Reshaping a minibinder against an SH2 domain from Rotaria

The starting design was a minibinder of 83 residues that rested a loop and several strands against its target, an SH2 domain-containing protein from Rotaria. Every structure and outcome here came from computation, so better and worse refer to predicted interfaces, with no affinity measured.

The target sequence: MNDVIGQKPLTSTSPVADFNSSDEDSWFFDELSRDDAISTLQNQPDGTFLVRPSSTIKGDLVLCVKEGSKVSHYIINVCEENSTSIYKIGDKTFSSMKDLLNFYKQRLLDITPLVRIHSKPRVRTKYNFDGKV

The starting binder: QELYEVFDINEENEKLIKELEFKRSRIKFGKGMNAILGSAEDKKYKYYLLTYNGREPEPFVKIKKSEDSEKLLKEAYEKYILQ

Here is the predicted structure of the unmutated complex.
Amino acid sequence: MNDVIGQKPLTSTSPVADFNSSDEDSWFFDELSRDDAISTLQNQPDGTFLVRPSSTIKGDLVLCVKEGSKVSHYIINVCEENSTSIYKIGDKTFSSMKDLLNFYKQRLLDITPLVRIHSKPRVRTKYNFDGKV
Amino acid sequence: QELYEVFDINEENEKLIKELEFKRSRIKFGKGMNAILGSAEDKKYKYYLLTYNGREPEPFVKIKKSEDSEKLLKEAYEKYILQ
Repeated sequence: MNDVIGQKPLTSTSPVADFNSSDEDSWFFDELSRDDAISTLQNQPDGTFLVRPSSTIKGDLVLCVKEGSKVSHYIINVCEENSTSIYKIGDKTFSSMKDLLNFYKQRLLDITPLVRIHSKPRVRTKYNFDGKV
Repeated sequence: QELYEVFDINEENEKLIKELEFKRSRIKFGKGMNAILGSAEDKKYKYYLLTYNGREPEPFVKIKKSEDSEKLLKEAYEKYILQ
């Protein structure tokens, strides 16, 4: 097995994933910088992750994962094929972010699978002031 | 006498990175998933985003168009990524 992410299977001691990849609002941080992602994840358990836009290649995403003493930042290339988006990370290609995130529940990135989403505050969708007016 | 310049990807260089509009370009050197993830150019220079093992780029490299960019990229990758 080589050093490409997703090649190493889980072991009996690997943590079990506890997140719903279909809940995009829970894992996608559309305005978070690399440094903010580090601050957000550095004190979290291994396998806590989030996804943010790339600051270098327009349209790409970055999978940010707490891995041991550091936060890893993996590029996800977002490409269009036949009017649909495909997502490339490492040597793997996926038809959706849901499938990508679900795959890494069962495979190591560097040292950990994806385990849990770093939750963000819920966004209110109606004019409801909780008495804070 | 360096034949290439190395820049960090940070807030100081953010305006230049945005103006260059890096496009995907994949070149592999040695071990890892990709050595170059993107490239850009202006009138005089070519620019390349360097990565280790598919991670978000940490430096980019500026090389004059008159130079042998493949050779210089390999040297920069070995010095700043594999070191």

The binder's loop from Gly54 to Pro57 ran along the target strand carrying His73, Tyr74 and Ile75. On one side, the binder's Glu56 and Glu58 faced the target's Arg34. On the other, its Arg24 and Arg26 reached the target's Asn77. The binder's Ile9, Ile17 and Leu49 gathered around a target loop at Thr56. Each step began from the best design so far, the working design.

The first step was R55E. Taken alone, this variant was predicted to bind less tightly than the starting design. The binder's loop residue Arg55 had leaned on the target's His73 and Tyr74, hydrogen bonded to Tyr74 and formed a salt bridge with Asp110, though it also lay near the positive Lys70. The variant could not be placed reliably. Glutamate plausibly cost more by facing Asp110 than it gained near Lys70.

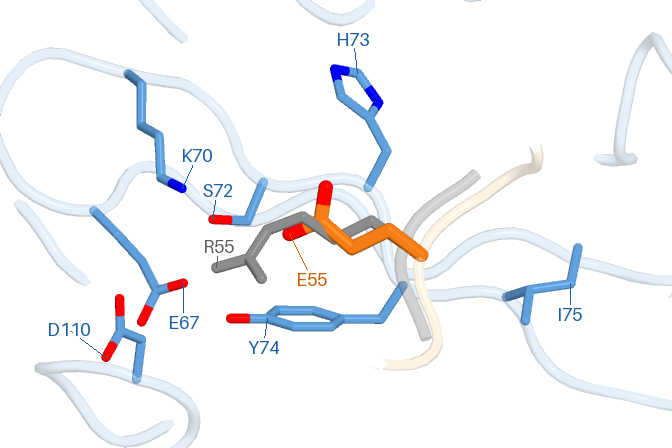
R55E beside target Lys70, His73, Tyr74 and Asp110, with the old side chain gray, the new one orange and target residues blue. Only one of the repeated predictions is pictured each time, with dashes for its possible hydrogen bonds; the text counts only contacts that most of the models share.

Next came R24N/E56R, which weakened predicted affinity. Arg24, on the binder's second strand, had paired with the target's Asp60, touched Asn77 and hydrogen bonded to the Val78 backbone. The binder's Glu56 had formed salt bridges with the target's Arg34 and Arg52. No dependable pose emerged, and either removing one charge or reversing the other could have been responsible.

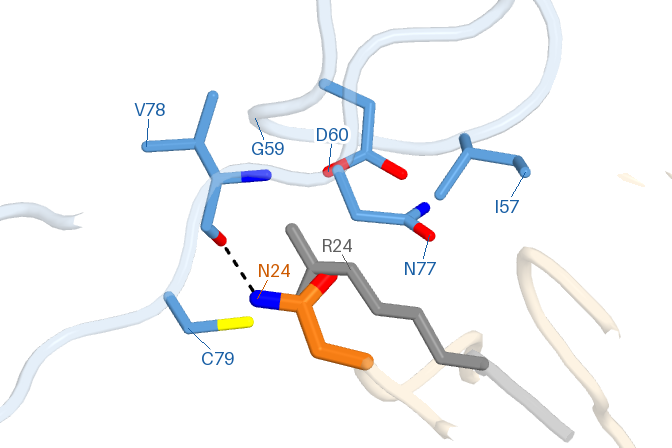
R24N near target Asp60, Asn77 and Val78.

After F22D/E56W, predicted affinity was reduced, and the pose was uncertain. Phe22, in a binder loop, had only grazed the target's Thr56 and Ile57. Glu56 had held its salt bridges while lying against the target's Val62, His73 and Ile75. A bulky, neutral tryptophan there was the likelier culprit, though the changes were not separated.

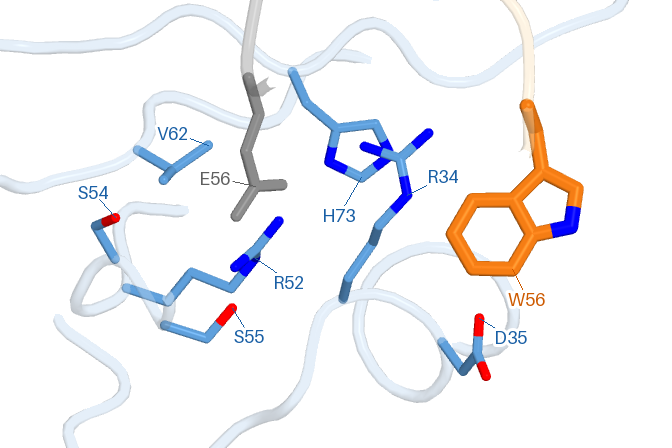
E56W laid onto the earlier pose, with target Arg34, Arg52 and His73.

For R24E/R26K, the computed result was a loss in binding relative to the working design. Both arginines belonged to the binder's second strand, where Arg26 had hydrogen bonded to the target's Asn77. Glutamate at 24 would bring a negative charge toward the target's Asp60, and lysine at 26 offers fewer hydrogen-bonding options. Without a trustworthy pose, these remained inferences.

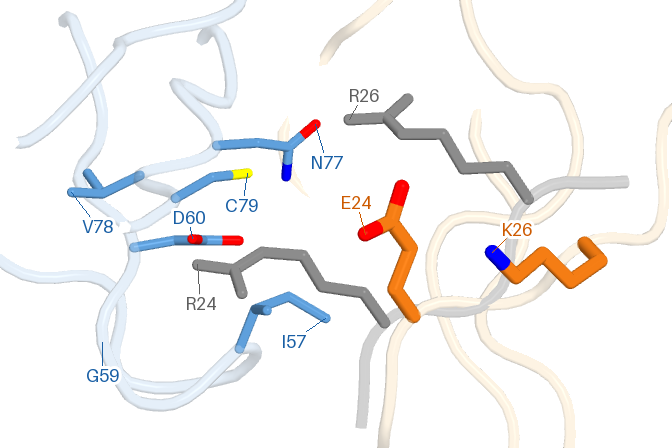
R24E/R26K near target Asp60 and Asn77.

The R24H/L37N mutant was expected to bind far more avidly, and became the working design. The binder's His24 exchanged arginine's salt bridge for a hydrogen bond to the target's Asp60, kept contact with Asn77 and now also rested against Ile57. On the third strand, Leu37 had pressed against the target's Ile75, whereas Asn37 only brushed Ile57 and Ile75. A compact polar ring may have suited this partly polar, partly greasy patch, but the credit belonged to the pair.

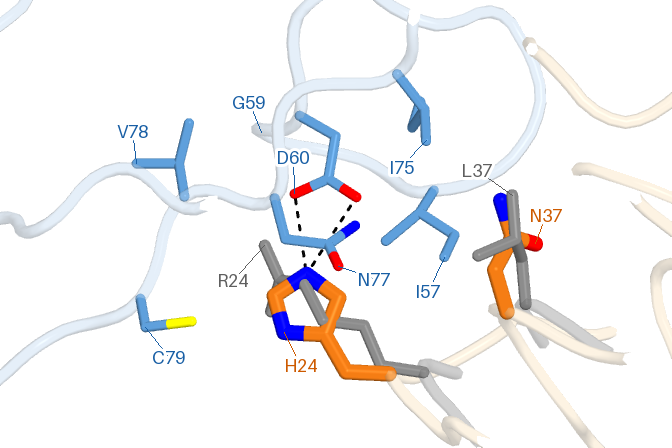
R24H/L37N among target Ile57, Asp60, Ile75 and Asn77.

Taken together, R26H/N53Q/E56R appeared to disfavor binding strongly in the prediction. The binder's His26 kept the hydrogen bond to the target's Asn77 but lost the one arginine had been making to the Gly90 backbone. Gln53, in a loop, made fuller contact near the target's amino terminus, at Asp3 and Val4. Arg56 kept the backbone bond to the target's His73 and found a hydrogen bond to Thr56, but forfeited the salt bridges and sat near Arg34. That repulsion probably contributed.

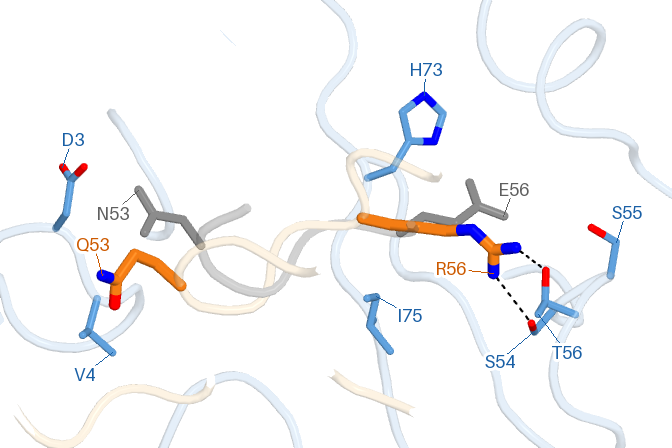
E56R and N53Q with target Asp3, Val4, Thr56 and His73.

After that, the K23F/E56A/E58K variant was predicted to bind much less tightly than the working design, and had no reliable pose. The binder's Lys23 had scarcely reached the target's Ile57. Glu56 and Glu58, however, had both paired with the target's Arg34, so the step stripped that arginine of its acidic partners and offered it a lysine, a likely source of trouble.

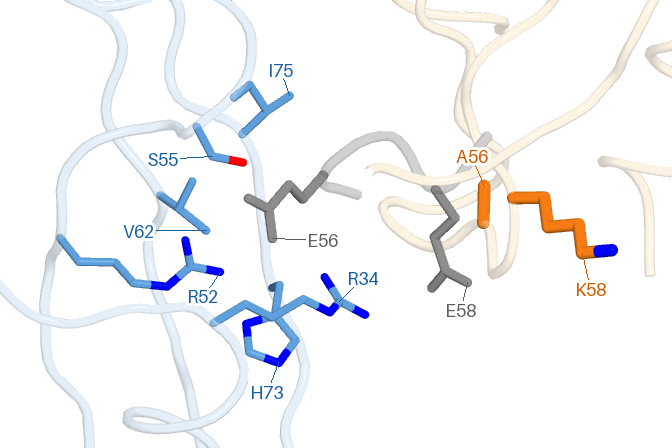
E56A and E58K laid onto the earlier pose, near target Arg34 and Arg52.

The single change L49H sharply weakened predicted affinity. Leu49, on the binder's fourth strand, had nestled against the target's Thr56 and Ile57, and histidine merely skimmed Thr56. The effects spread: the binder's Ile9 lost the target's Thr56, and its Glu56 lost close contact with Val62 and His73, although a few contacts formed elsewhere. A flat, polar ring seemed a poor substitute for leucine against these branched side chains.

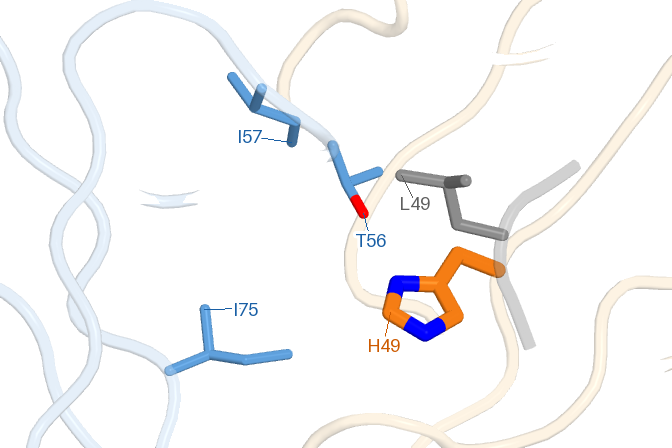
L49H beside target Thr56, Ile57 and Ile75.

With I9V, predicted affinity improved, and the change was carried forward. Valine, one carbon smaller, met the target's Thr56 from the same binder loop, just as isoleucine had. Elsewhere, the binder's His24 gained contact with the target's Cys79. The smaller side chain may have let the binder settle differently, but the local contacts did not explain the gain.

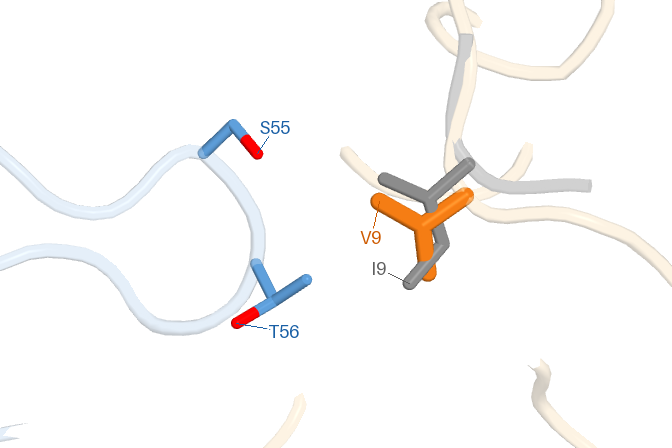
I9V next to target Ser55 and Thr56.

For E56D/S69A, the prediction was a large loss in binding, with no convincing pose. Ser69, in the binder's second helix, had made no lasting contact with the target. Suspicion therefore fell on position 56, where aspartate kept the charge but shortened the reach toward the target's Arg34 and Arg52. An indirect effect of the alanine remained possible.

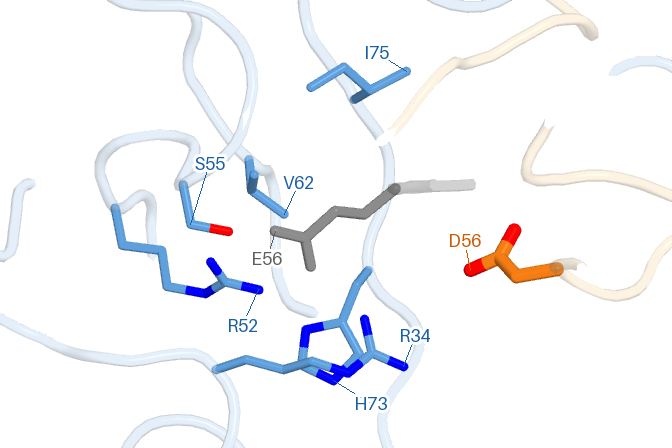
E56D laid onto the earlier pose, with target Arg34, Arg52 and Val62.

The I17N/E56Y/P57Y mutant was expected to bind far less avidly than the working design. In the binder's first helix, Asn17 turned a glancing contact into a hydrogen bond with the target's Ser55 backbone and a closer fit against Thr56. Tyr57 found no stable partner, where proline had lightly touched that threonine. Tyr56 lay against the target's His73 and Ile75 and kept the backbone bond, but had no charge for the arginines. The new contacts apparently could not make up for what was lost.

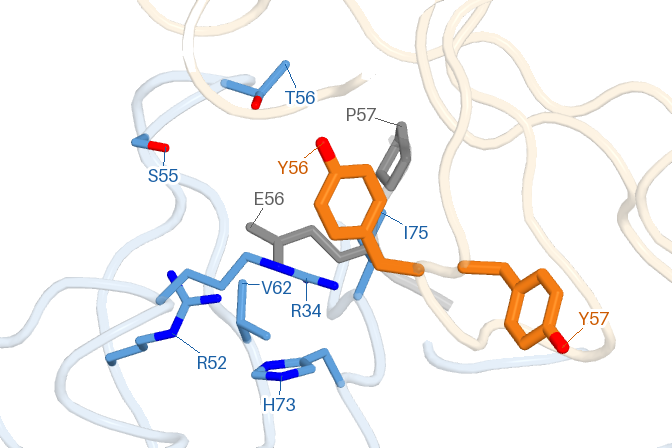
E56Y and P57Y near target Arg34, Arg52, His73 and Ile75.

As a set, K23R/G54S/R55Q appeared strongly unfavorable for predicted binding, and the pose was unresolved. The change at binder position 23 conserved the charge at a marginal contact. Gly54 had bonded backbone to backbone with the target's Ile75, and a serine side chain might crowd that approach or strain the loop. Glutamine at 55 could not replace the salt bridge to the target's Asp110. No one change could be singled out.

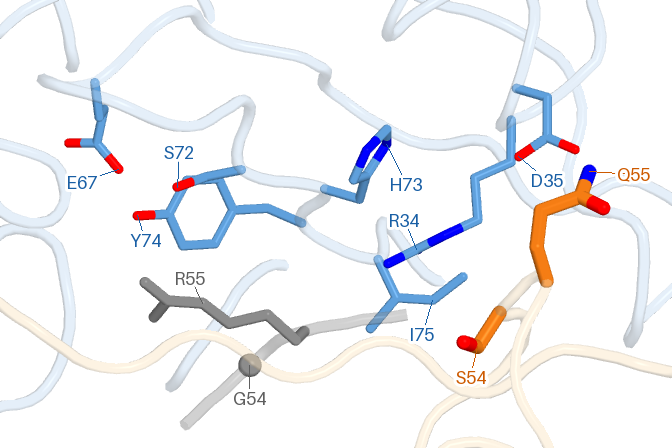
G54S and R55Q laid onto the earlier pose, along target His73, Tyr74 and Ile75.

Then came E56D by itself. Taken alone, it was predicted to bind much less tightly than the working design. The pose shifted, and the binder's Asp56 kept the salt bridge to the target's Arg34 and contact with His73, but lost Arg52, Val62 and the backbone bond to His73. The binder's His24 also left the target's Cys79. Negative charge was evidently insufficient, and glutamate's extra methylene seemed to matter to how the binder sat.

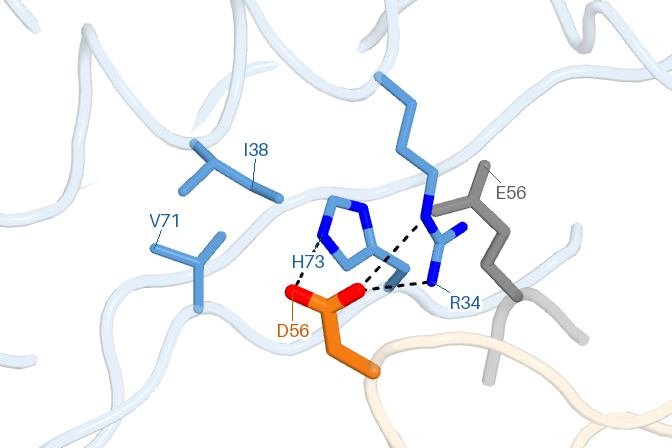
E56D with the old binder laid onto the new pose, near target Arg34 and His73.

The change E58K weakened predicted affinity. On the binder's fifth strand, lysine still lay against the target's Arg34, but like charges now stood where a salt bridge had been. The binder's Pro57 gained contact with the target's Ile75, while its His24 lost Cys79. The penalty was milder than for E56D, suggesting that Glu58 played a supporting role.

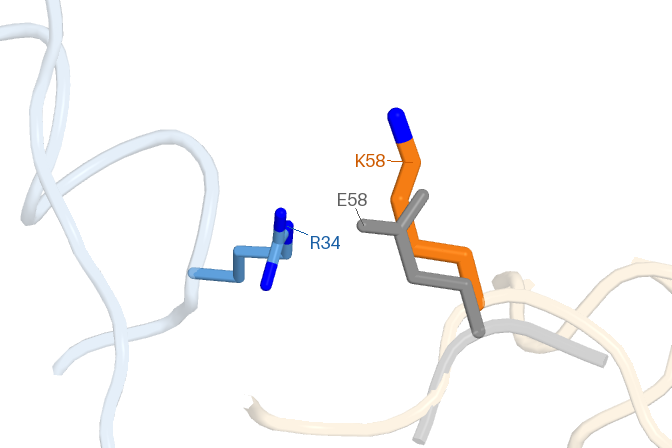
E58K beside target Arg34.

After M33L/L49Y, predicted affinity was greatly reduced, and the binder could not be positioned with confidence. Met33, in a binder loop, had no consistent target contact in that working design, while Leu49 sat against the target's Thr56 and Ile57. Tyrosine, like histidine earlier, may have been the wrong shape there, though the change at 33 could also have contributed.

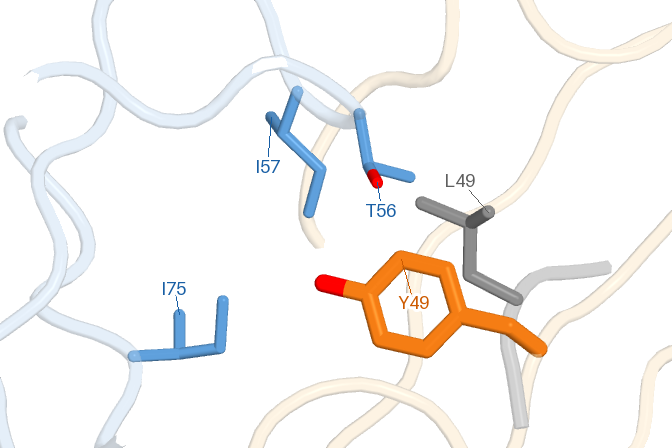
L49Y near target Thr56, Ile57 and Ile75.

For S25K/P59D/E67K, the computed result was a gain in binding, and all three changes were kept. These binder positions, in the second strand, the fifth strand and a loop, made no sustained target contact before or after. The binder's Phe22 did gain contact with the target's Ile57, and its Pro57 with Ile75. Any benefit was presumably indirect, through shape or charge, and could not be assigned to one change.

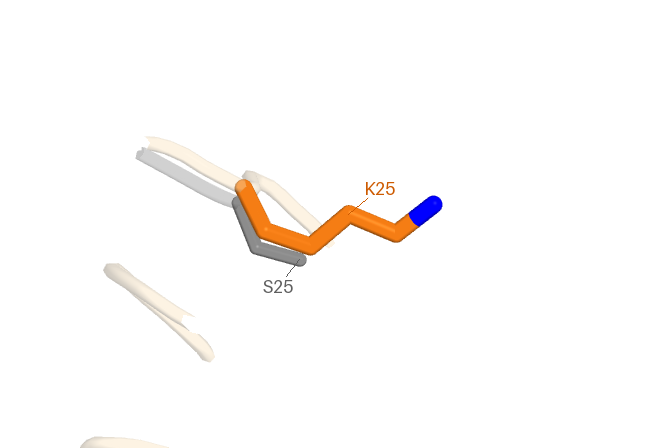
S25K, with no target residue close enough to be drawn.

The H24Y/N53H/E56D mutant was expected to bind far less avidly than the working design. The binder's Tyr24 still met the target's Asn77 and Cys79, but lost Ile57, Val78 and the hydrogen bond to Asp60. His53 gave up the target's Asp3 and only just reached Tyr74. This time Asp56 kept all of glutamate's contacts, so the shorter acid could reach, though perhaps at some cost. The visible losses lay mainly around position 24, along with the binder's Met33 leaving the target's Val4 and Gly90, and its Phe22 leaving Ile57.

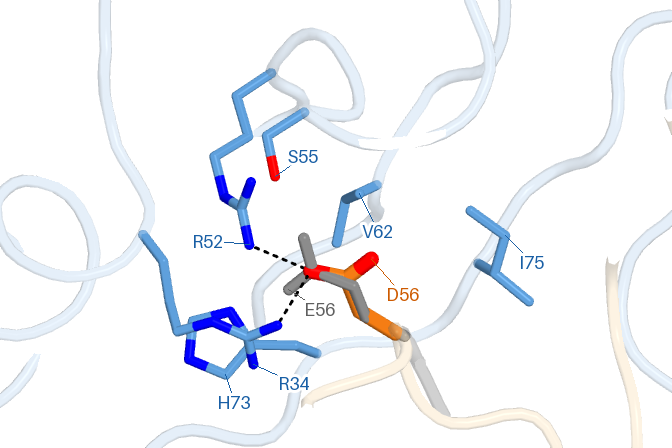
E56D among target Arg34, Arg52, Val62 and His73.

Taken on its own, E56K appeared to disfavor binding heavily in the prediction. It replaced the binder's acidic partner for the target's Arg34 and Arg52 with another positive charge. No credible pose remained, consistent with repulsion at that site.

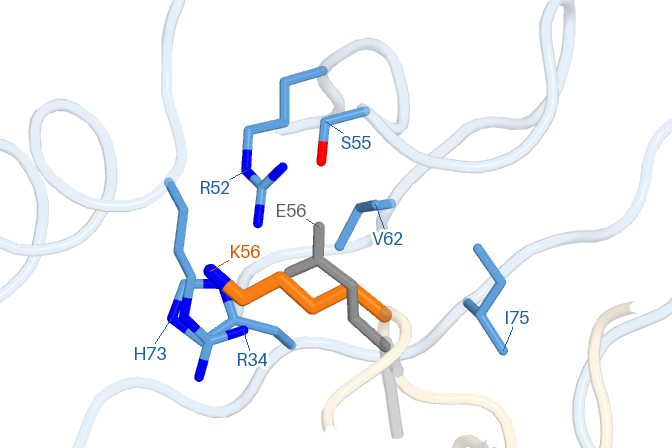
E56K laid onto the earlier pose, facing target Arg34 and Arg52.

The best design overall combined R24H/L37N, I9V and S25K/P59D/E67K. It was predicted to bind far better than the start, with a confidently modelled interface.

Its sequence: QELYEVFDVNEENEKLIKELEFKHKRIKFGKGMNAINGSAEDKKYKYYLLTYNGREPEDFVKIKKSKDSEKLLKEAYEKYILQ

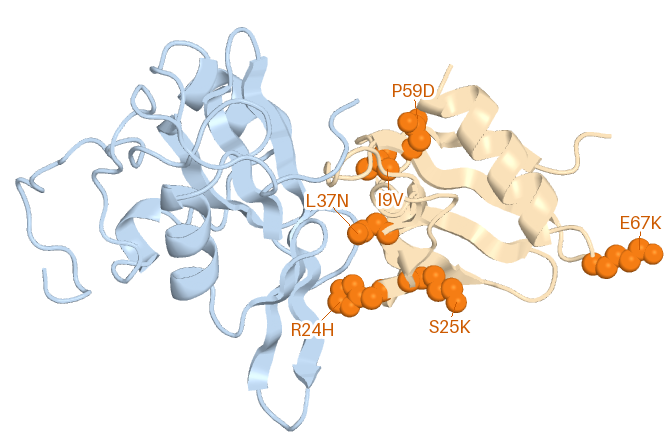
The whole final complex, with the target pale blue, the binder pale orange and side chains that differ from the start as orange spheres.

What the predictions favored most clearly was glutamate at binder position 56, paired with the target's Arg34 and Arg52 and supported by Glu58. Every variant that replaced Glu56 fared worse, and aspartate and lysine each did so alone. Beside it, they favored Arg55, facing the target's Tyr74 and Asp110, in a loop whose backbone bonded to the target's His73 and Ile75 through Glu56 and Gly54.

Around the target's Thr56 and Ile57, they favored modest aliphatic side chains on the binder, Leu49 and Val9. Toward the target's Asp60 and Asn77, they favored the binder's His24 together with Asn37, which in the final design touched the target's Ile75 and hydrogen bonded to Asn77, as did the retained Arg26. The things to avoid, by these predictions, were positive charge at binder positions 56 or 58, a shortened or neutral side chain at 56, an acid at 55 and a ring at 49.